A protein surface made of strands and connecting loops, and populated largely by polar side chains, poses an awkward chemical problem. A binder must replace the hydrogen bonds to water that it displaces, while finding enough nonpolar surface to pack against. The surface in this case belonged to LptC, the periplasmic protein of the LPS export ABC transporter of Aequoribacter fuscus, and the binder was an antibody Fv.

Target sequence: MTRKRIQTIVLCVAAAIAWQFYDDIDMRDAPPELPRDMLQTYLKNSETVRFDTNGQAKDSVGAEEIRYFTGVARGELTNASISRTLTLSESWSASAMRGTVFEDNQTVELQGQVVLNHDSNDIQLTTDRLRLDLVKDIASTDAIVTLAHHGATTQSEGLTADLKQQSFHFTHKVTSVYAPLEP

Starting design: VH: EVQLVESGGGLVQPGGSLRLSCAASGFTVRKYQMHWVRQAPGKGLEWVASIFLDYDVSSYADSVKGRFTISADTSKNTAYLQMNSLRAEDTAVYYCARVGPFGPPLSEEEREKYRHYWGQGTLVTVSS VL: DIQMTQSPSSLSASVGDRVTITCRASQSIVYEFAWYQQKPGKAPKLLIYSATTLQSGVPSRFSGSRSGTDFTLTISSLQPEDFATYYCQQRFLLRSTFGQGTKVEIK

Predicted structure:
């Protein structure tokens, strides 16, 4: 396994920052599990920005409150927001009433009036809950989801989206509505 | 029929307190974002505070943070705004609103939950 | 917070005119955007949400559009009942910001 260093400027607790760096070493014994009664740390009105190797902002995580559980590498957020730059011209952002960050597998689960915007004005996805895989840049849900794109609206039960390739797979009960062109 | 009725406005001296109520009918308060929005005489609209009780989250405008507290009581289906340390610039008509979720509805049947409802407003006057 | 710069602050127009009101957001990330109409002594009335979606019961002469951080409300043929003040609003999570308003006066 290749060790990678993430160039990050961390302003506060980094509970929701995606990391590419991790040591996966040949281990004779698994480390002992840390107790769940480990010290909880929380911040209010926090925003954390991570920069790429060119010094440009790559990730941003904001929340009104973050509760971090060090023993299980988990963060819980209220009024949560996250954004990520995929390429020089492509980015996405998401927000929800609550979020859970799982640092071990670099995933985020968002709940409560979830909104995902891809490339600012082109694609908006709304749902009750959304899972983000920050390693693969995949968004998924089994809830009712609505996607709006340039006057078209598609709804389904379930969706898997590859955010880098901008491919969207709608799972069940797919319905689409197109707005007519104005004369 | 969805209705919102504000009450609790009145005349109060600077430094005083008032509690506004927003009695809701026709929907369950905990399931929606509930907003307080104020309008000073001759001025525009200013958002004050919001609560989404199902997720136990709230937010406040900087101008009122630390002085105002938004809450809701599901048993009475009522939202509240507790206003402390009132100032002359808090003088306004205070509106309670139910606001819809984000994004467009897909069908006409879903449009009801996207409707916004506003109360009639209640006047708060802060003067000596 | 996202600031909303609304223009013009007021305008006068004749019945039948096409009227355009613009709001500019201070950031490119806008999660929900709405237009309201308010008549004197009344609560605001929602016209448009999700930037372009017309609320039920609102006449089709009202339309909304978005280009980047610029949001536009258009009244295609102004009617006497359209005399009012118009506000834009953005929402993000539980927070909200209104534009300063545009007063539309009928000549």
């Amino acid at each position: 396994m290749t060790r990678k260093r993430i160039q990050t400027i961390v302003l506060c607790v980094a509970a929701a920052i995606a990391w590419q760096f991790y040591d996966d070493i040949d281990m004779r014994d698994a480390p002992p599990e840390l107790p769940r009664d480990m010290l909880q740390t929380y911040l209010k009105n926090s925003e954390t920005v991570r920069f790429d190797t060119n010094g440009q902002a790559k990730d941003s995580v904001g929340a009104e409150e973050i509760r971090y559980f060090t023993g299980v590498a988990r963060g819980e957020l209220t009024n949560a927001s996250i954004s990520r730059t995929l390429t020089l011209s492509e980015s996405w952002s998401a927000s929800a009433m609550r979020g859970t960050v799982f640092e071990d597998n670099q995933t985020v689960e968002l709940q409560g009036q979830v909104v995902l915007n891809h490339d600012s004005n082109d694609i908006q996805l709304t749902t009750d809950r959304l899972r983000l895989d920050l390693v693969k840049d995949i968004a998924s849900t089994d809830a009712i989801v609505t996607l709006a794109h340039h006057g078209a609206t598609t709804q389904s039960e379930g969706l898997t989206a590859d955010l880098k390739q901008q491919s969207f797979h709608f799972t069940h009960k797919v319905t689409s509505v197109y707005a007519p062109l104005e004369p | 029929e969805v209705q919102l009725v504000e009450s609790g406005g009145g005349l109060v001296q600077p430094g005083g307190s008032l509690r506004l109520s927003c009695a809701a009918s026709g929907f369950t308060v905990r399931k929606y974002q509930m907003h307080w929005v104020r309008q000073a005489p001759g001025k525009g609209l200013e958002w004050v505070a919001s609560i989404f009780l199902d997720y136990d989250v709230s937010s406040y405008a900087d101008s009122v943070k630390g002085r105002f507290t938004i809450s809701a009581d599901t048993s009475k289906n009522t939202a509240y705004l507790q206003m402390n340390s009132l100032r002359a610039e808090d003088t306004a008509v205070y509106y309670c609103a139910r606001v819809g979720p984000f994004g467009p509805p897909l069908s006409e049947e879903e449009r009801e939950k996207y409707r916004h409802y506003w109360g009639q407003g209640t006047l708060v006057t802060v003067s000596s | 917070d996202i600031q909303m710069t609304q223009s013009p602050s007021s305008l006068s127009a004749s019945v039948g005119d096409r009227v355009t009101i613009t709001c500019r957001a201070s950031q490119s990330i806008v999660y929900e955007f709405a237009w309201y109409q308010q008549k004197p002594g009344k609560a605001p009335k929602l016209l448009i949400y999700s930037a372009t979606t017309l609320q039920s019961g609102v006449p089709s002469r009202f339309s909304g559009s978005r280009s980047g951080t610029d949001f536009t409300l258009t009244i295609s043929s102004l009617q006497p009942e359209d005399f009012a003040t118009y506000y834009c609003q953005q929402r993000f999570l539980l927070r909200s910001t209104f534009g300063q308003g545009t007063k539309v006066e009928i000549k």

None of these antibodies was made or assayed, and every structure and binding effect described here was computed. The prefixes H: and L: mark the antibody's heavy and light chains, each numbered sequentially, and residues without a prefix belong to the target.

In the starting model, CDR-H2 and CDR-L3 lay against the region around N79 and M97, while CDR-H1 reached Q113. CDR-H3 and CDR-L1 met at V115, and CDR-H3 extended to T153 and Q155.

## Round 1: H:Q33E/H:D56G

Engineered into the starting design, the H:Q33E/H:D56G mutations were predicted to loosen binding greatly, and were discarded. H:Q33 in CDR-H1 had hydrogen-bonded to Q113, while H:D56 in CDR-H2 had only grazed R98. The variant could not be placed on the target with confidence. Glutamate lacks glutamine's hydrogen-bond donor, and glycine removes a charge near R98 while freeing the backbone, so either could have been responsible.

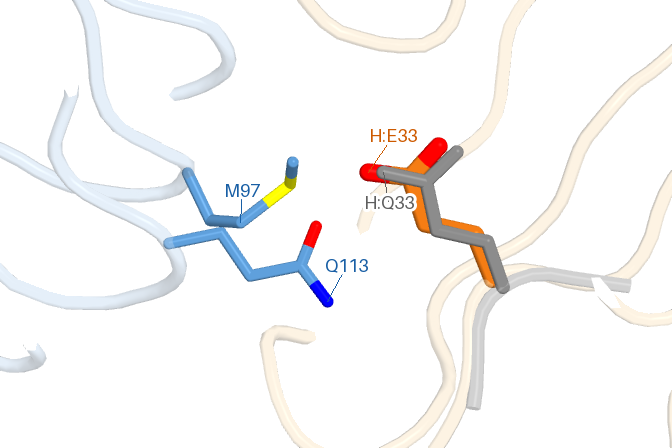
H:Q33E near M97 and Q113, with the variant laid onto the earlier pose, the old side chain in gray, the new one in orange and target residues in blue. Dashes in these pictures mark polar contacts in a single prediction; a bond that most other predictions lack is treated as absent in the text.

## Round 2: L:S28L

The change was L:S28L, and the computed verdict was stabilizing for binding. Neither serine nor leucine at this CDR-L1 position kept a steady contact with the target, so the contacts did not explain the gain. The variant became the best design so far.

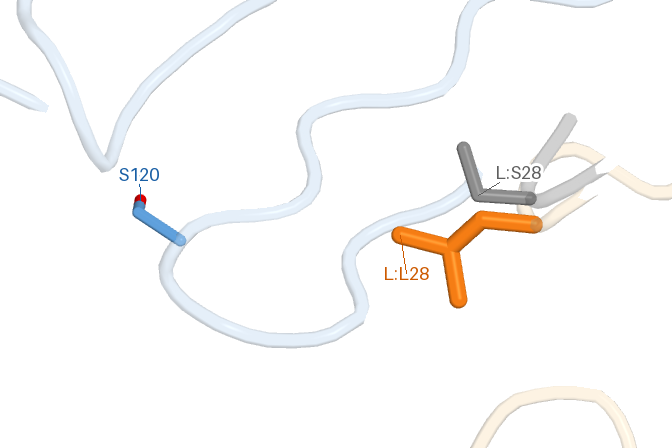
L:S28L, shown with target residue S120.

## Round 3: H:F52N/L:L93V

The predicted effect of H:F52N/L:L93V on binding was strongly unfavorable, and neither mutation was kept. H:F52 in CDR-H2 had packed against M97 and Q113, whereas asparagine reached only M97. In CDR-L3, valine retained leucine's contacts with N79 and A96 but exchanged S95 for M97.

Elsewhere, H:V57 left T78 and H:S59 lost its hydrogen bond to N79. A new salt bridge from H:K65 to E64 and packing of L:F92 on S95 did not compensate. Shrinking both nonpolar side chains probably unsettled the fit, though their separate effects were unknown.

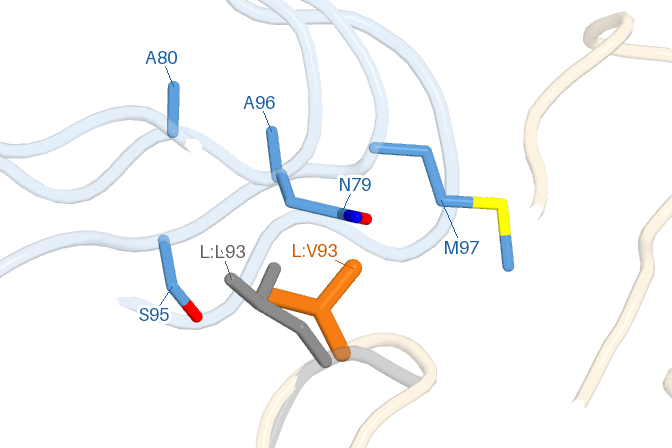
L:L93V, shown with N79, A80, S95, A96 and M97.

## Round 4: H:V57I

Introduced into the best design so far, H:V57I was predicted to weaken binding sharply, and valine stayed. This CDR-H2 residue had rested on T78 and M97, but the isoleucine variant had no reliable pose. Since isoleucine is only a methylene group larger, the result suggested a space that was already full.

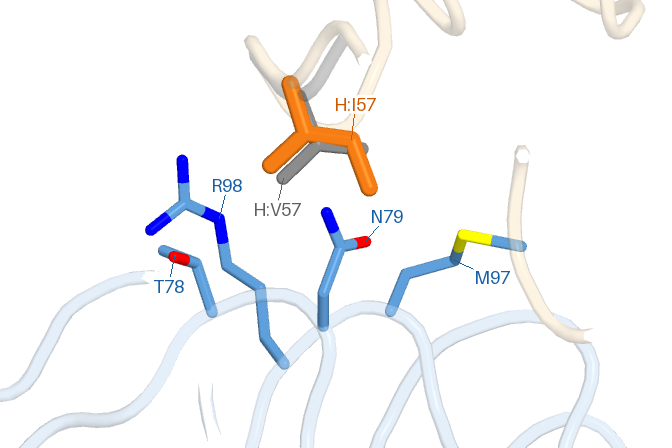
H:V57I, shown with T78, N79, M97 and R98.

## Round 5: H:E110D

For H:E110D, the modelled verdict was essentially neutral for binding, and the mutation was not adopted. Glutamate and aspartate at this CDR-H3 position both merely brushed Q155. Shortening a side chain so little engaged with the target apparently made little difference.

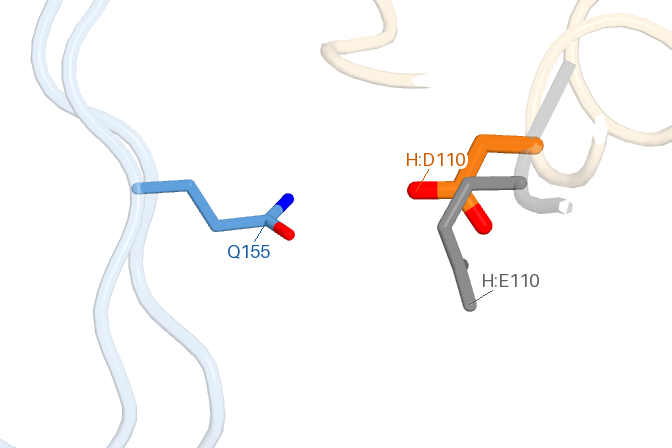
H:E110D, shown with Q155.

## Round 6: L:I29V

The computed effect of L:I29V on binding was close to null, and isoleucine was retained. It had made glancing contact with S93 and N117 from CDR-L1, and valine did likewise, also brushing D119. The trimming tolerated here suggested that little depended on a close fit.

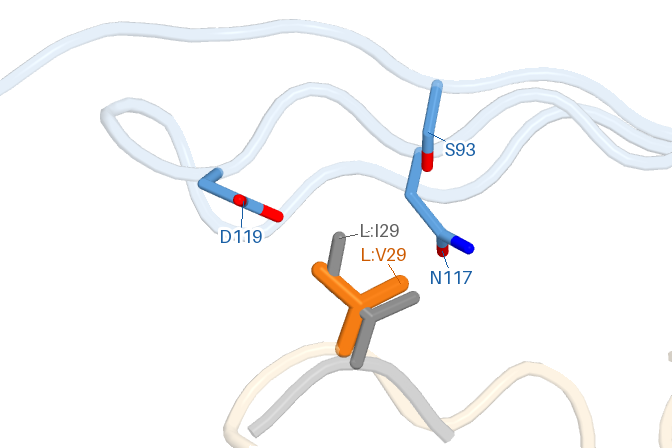
L:I29V, shown with S93, N117 and D119.

## Round 7: H:E110S

Built into the best design so far, H:E110S was predicted to leave binding about the same, and was set aside. Serine gave up the faint contact with Q155 and found no steady replacement. Together with round 5, this implied that neither the length nor the charge of H:E110 mattered much.

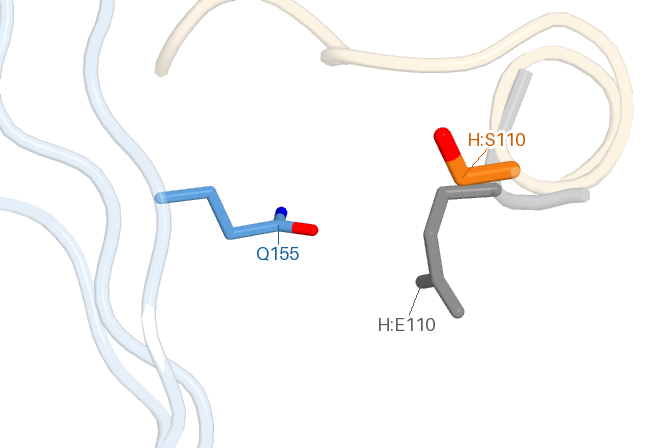
H:E110S, shown with Q155.

## Round 8: H:Y55N

The change was H:Y55N, and the predicted verdict was severely destabilizing for binding. H:Y55 in CDR-H2 had packed against M97, Q111 and G112, with a backbone hydrogen bond to R98. The asparagine variant yielded no trustworthy pose and was dropped. A small amide probably could not replace the broad ring, which can lie over both a methionine and the exposed backbone of a glycine.

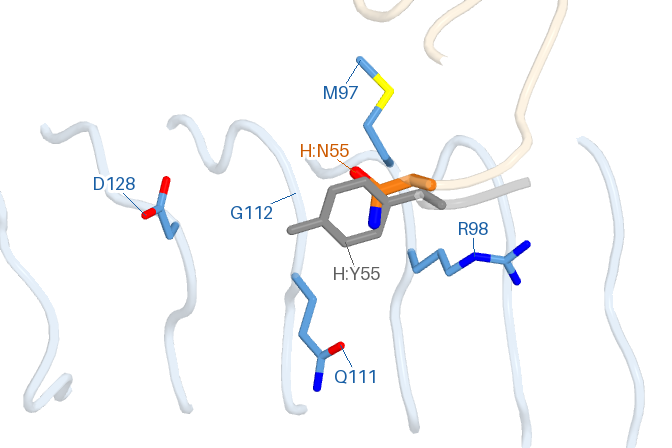
H:Y55N, shown with M97, R98, Q111, G112 and D128.

## Round 9: H:Q33Y

The effect of H:Q33Y on binding was computed to be highly unfavorable, so glutamine remained. No dependable pose emerged to show what became of its hydrogen bond to Q113. Tyrosine can form hydrogen bonds, but at the far end of a bulky, rigid ring. This result and round 1 were both consistent with a need for a neutral amide of glutamine's reach.

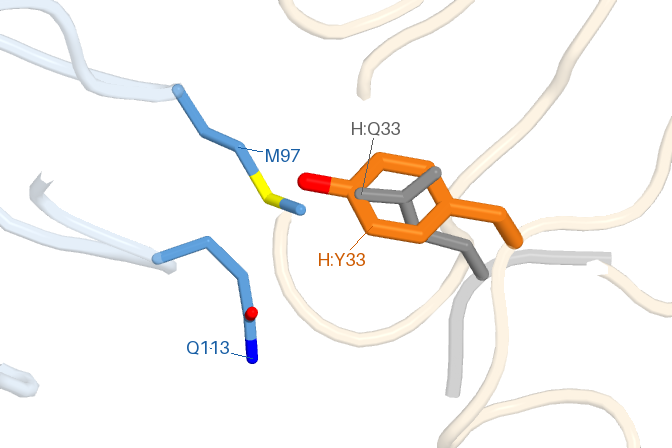
H:Q33Y, shown with M97 and Q113.

## Round 10: H:Y55D

Placed in the best design so far, H:Y55D was predicted to loosen binding drastically, and was rejected. As with asparagine, the ring that had covered M97, Q111 and G112 was gone, and the pose became uncertain. Aspartate might have been expected to attract nearby R98, but the similar outcomes of the neutral and charged replacements pointed to lost packing as the common cause.

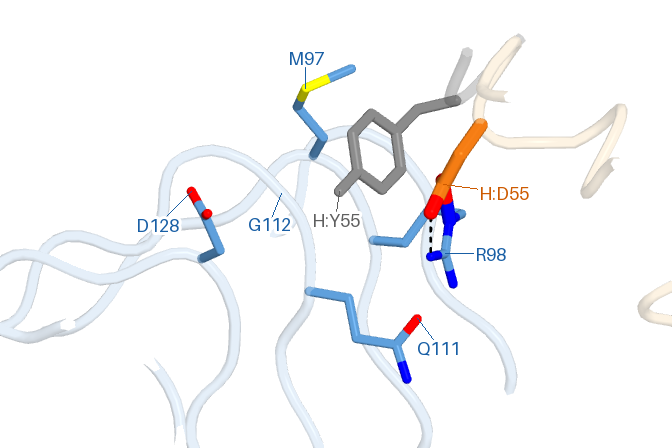
H:Y55D, shown with M97, R98, Q111, G112 and D128.

## Round 11: H:L106W

For H:L106W, the computed verdict was roughly neutral for binding, and the mutation was not carried forward. Leucine in CDR-H3 had by this stage packed against T153, Q155 and V177. Tryptophan packed against I144 and Q155 instead, and both it and H:P105 formed backbone hydrogen bonds with Q155, while L:F92 lost contact with S81. This region seemed able to rearrange around a large side chain, with gains and losses cancelling.

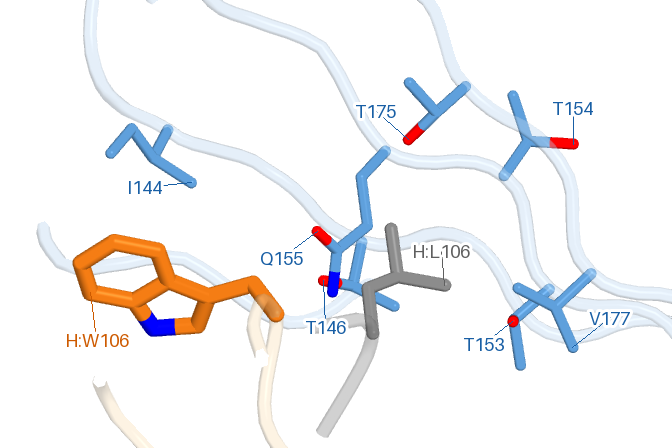
H:L106W, shown with I144, T146, T153, T154, Q155, T175 and V177.

## Round 12: L:L94W

The predicted effect of L:L94W on binding was very unfavorable, and leucine was kept. It had packed against M97 from CDR-L3, whereas the tryptophan variant could not be positioned reliably. With several heavy-chain side chains converging on the same methionine, there was probably no room for an indole.

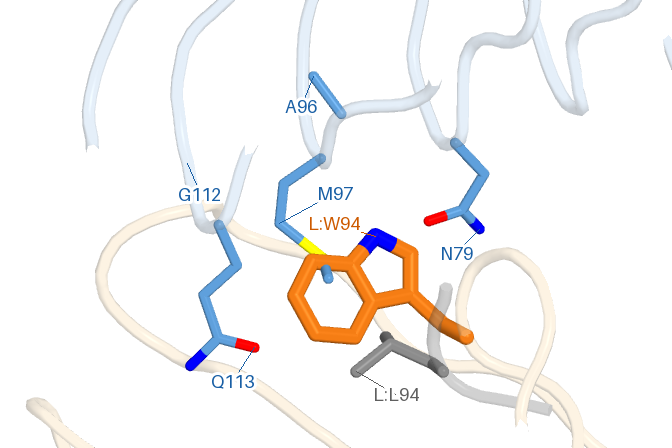
L:L94W, with the variant laid onto the earlier pose, shown with N79, A96, M97, G112 and Q113.

## Round 13: H:F102Y

Engineered into the best design so far, H:F102Y was predicted to weaken binding greatly, and was discarded. Phenylalanine in CDR-H3 had packed against V115, and tyrosine left the complex without a credible pose. The added hydroxyl may have crowded the site, or been buried against nonpolar surface with no hydrogen-bond partner.

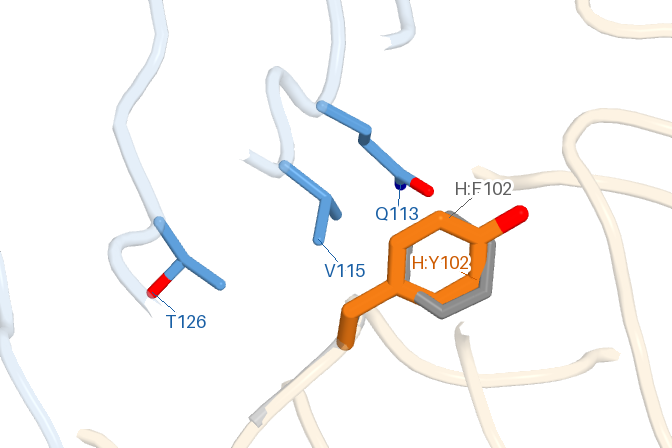
H:F102Y, shown with Q113, V115 and T126.

## Round 14: H:P101G/L:L94M

The changes were H:P101G/L:L94M, and the modelled verdict was strongly destabilizing for binding, so neither was adopted. Glycine in CDR-H3 skimmed Q113 just as proline had. Methionine kept leucine's contact with M97 and added N79, while L:L93 also reached M97. These contacts did not account for the loss. Both replacements are more flexible than the originals and may have been costlier to hold in place, but the round could not separate them.

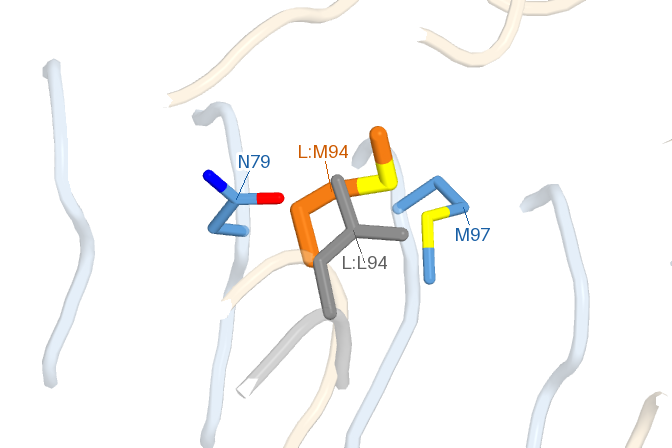
L:L94M, shown with N79 and M97.

## Round 15: H:P101Q

The computed effect of H:P101Q on binding was unfavorable, and proline stayed. Glutamine likewise made only marginal contact with Q113, and the loss came despite new packing of L:F92 on S95 and L:L93 on M97. Together with round 14, this suggested that proline served mainly to restrain the CDR-H3 backbone.

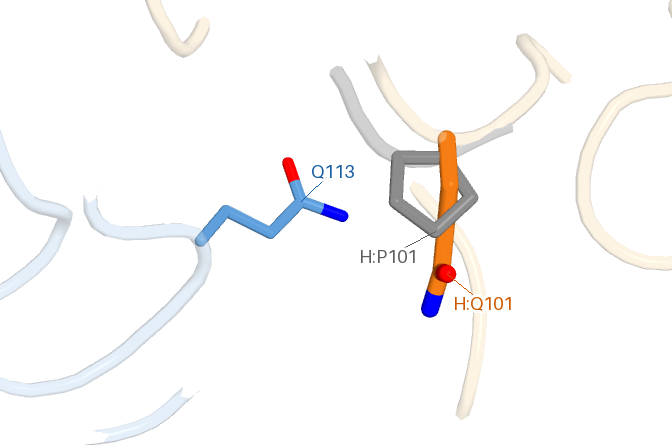
H:P101Q, shown with Q113.

## Round 16: H:S58N/H:L106P

Introduced together, the H:S58N/H:L106P mutations were predicted to tighten binding, and the variant became the best design so far. H:S58 in CDR-H2 had by then only lightly touched E64 and N79. Asparagine made a backbone hydrogen bond to N79, as serine had in the starting model.

Proline exchanged leucine's packing on T153 and V177 for I144, stayed against Q155 and added a backbone hydrogen bond to it. Tryptophan had made similar contacts without a predicted gain, so the benefit may have come from proline's rigidity, from the asparagine, or from both.

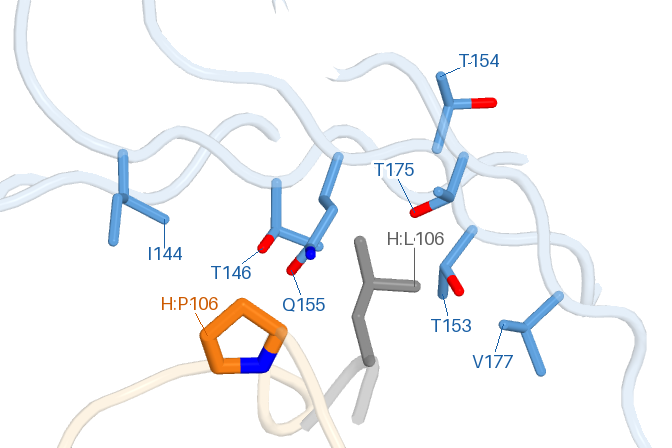
H:L106P, shown with I144, T146, T153, T154, Q155, T175 and V177.

## Round 17: H:F102P

For H:F102P, the predicted verdict was stabilizing for binding, and the mutation was carried forward. Phenylalanine had now been packing against both Q113 and V115, and proline preserved those contacts, although L:F92 came away from S81. An aromatic ring thus appeared unnecessary. Unlike tyrosine, proline offered a compact nonpolar surface, and beside H:P101 it probably stiffened the loop further.

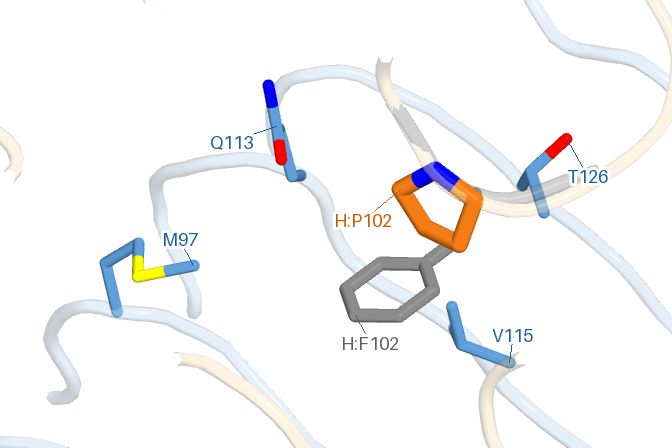
H:F102P, shown with M97, Q113, V115 and T126.

## What the site asked of a binder

The best design overall carried H:S58N/H:F102P/H:L106P/L:S28L. It was predicted to bind far better than the starting design, with a confidently modelled interface.

Final design: VH: EVQLVESGGGLVQPGGSLRLSCAASGFTVRKYQMHWVRQAPGKGLEWVASIFLDYDVNSYADSVKGRFTISADTSKNTAYLQMNSLRAEDTAVYYCARVGPPGPPPSEEEREKYRHYWGQGTLVTVSS VL: DIQMTQSPSSLSASVGDRVTITCRASQLIVYEFAWYQQKPGKAPKLLIYSATTLQSGVPSRFSGSRSGTDFTLTISSLQPEDFATYYCQQRFLLRSTFGQGTKVEIK

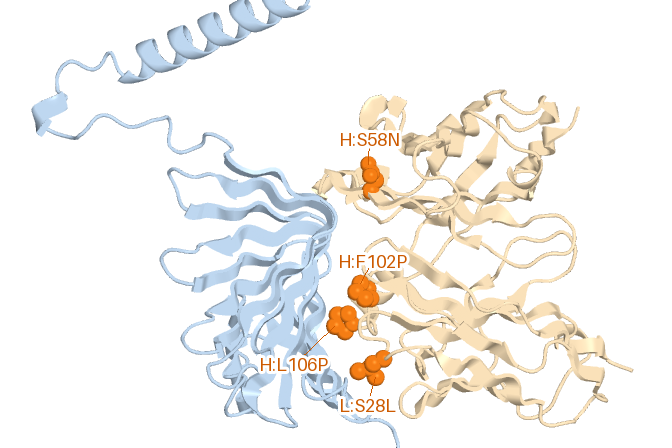
The whole final complex, with the target in pale blue, the binder in pale orange and the side chains that differ from the start as orange spheres.

The predictions favored a closely fitted, largely nonpolar collar around M97: aromatic rings at H:Y55 and probably H:F52, valine at H:V57, and leucine at L:L94, with L:L93 alongside on N79, S95 and A96. Hydrogen bonds bordered this collar, from H:Q33 to Q113 and H:S59 to N79, with backbone bonds linking H:Y55 and H:D56 to R98.

In CDR-H3 they favored prolines, with H:P101 and H:P102 against Q113 and the latter also against V115. H:P106 rested on Q155, although its own contribution was never isolated. They also favored leucine at L:L28, which packed against S120 in the final model. Nearby, L:I29 and L:V30 made backbone hydrogen bonds with N121 and N117, and L:Y31 packed on V115 while hydrogen-bonding to the backbone of Q113.

The predictions argued against extra bulk at H:Q33, H:V57 or L:L94, a small polar residue in place of H:Y55, tyrosine at heavy-chain position 102, and replacement of H:P101. Positions 106 and 110 of the heavy chain and 29 of the light chain were more tolerant. Overall, they favored preserving the fit around M97 and Q113 while holding the neighboring CDR-H3 backbone firm.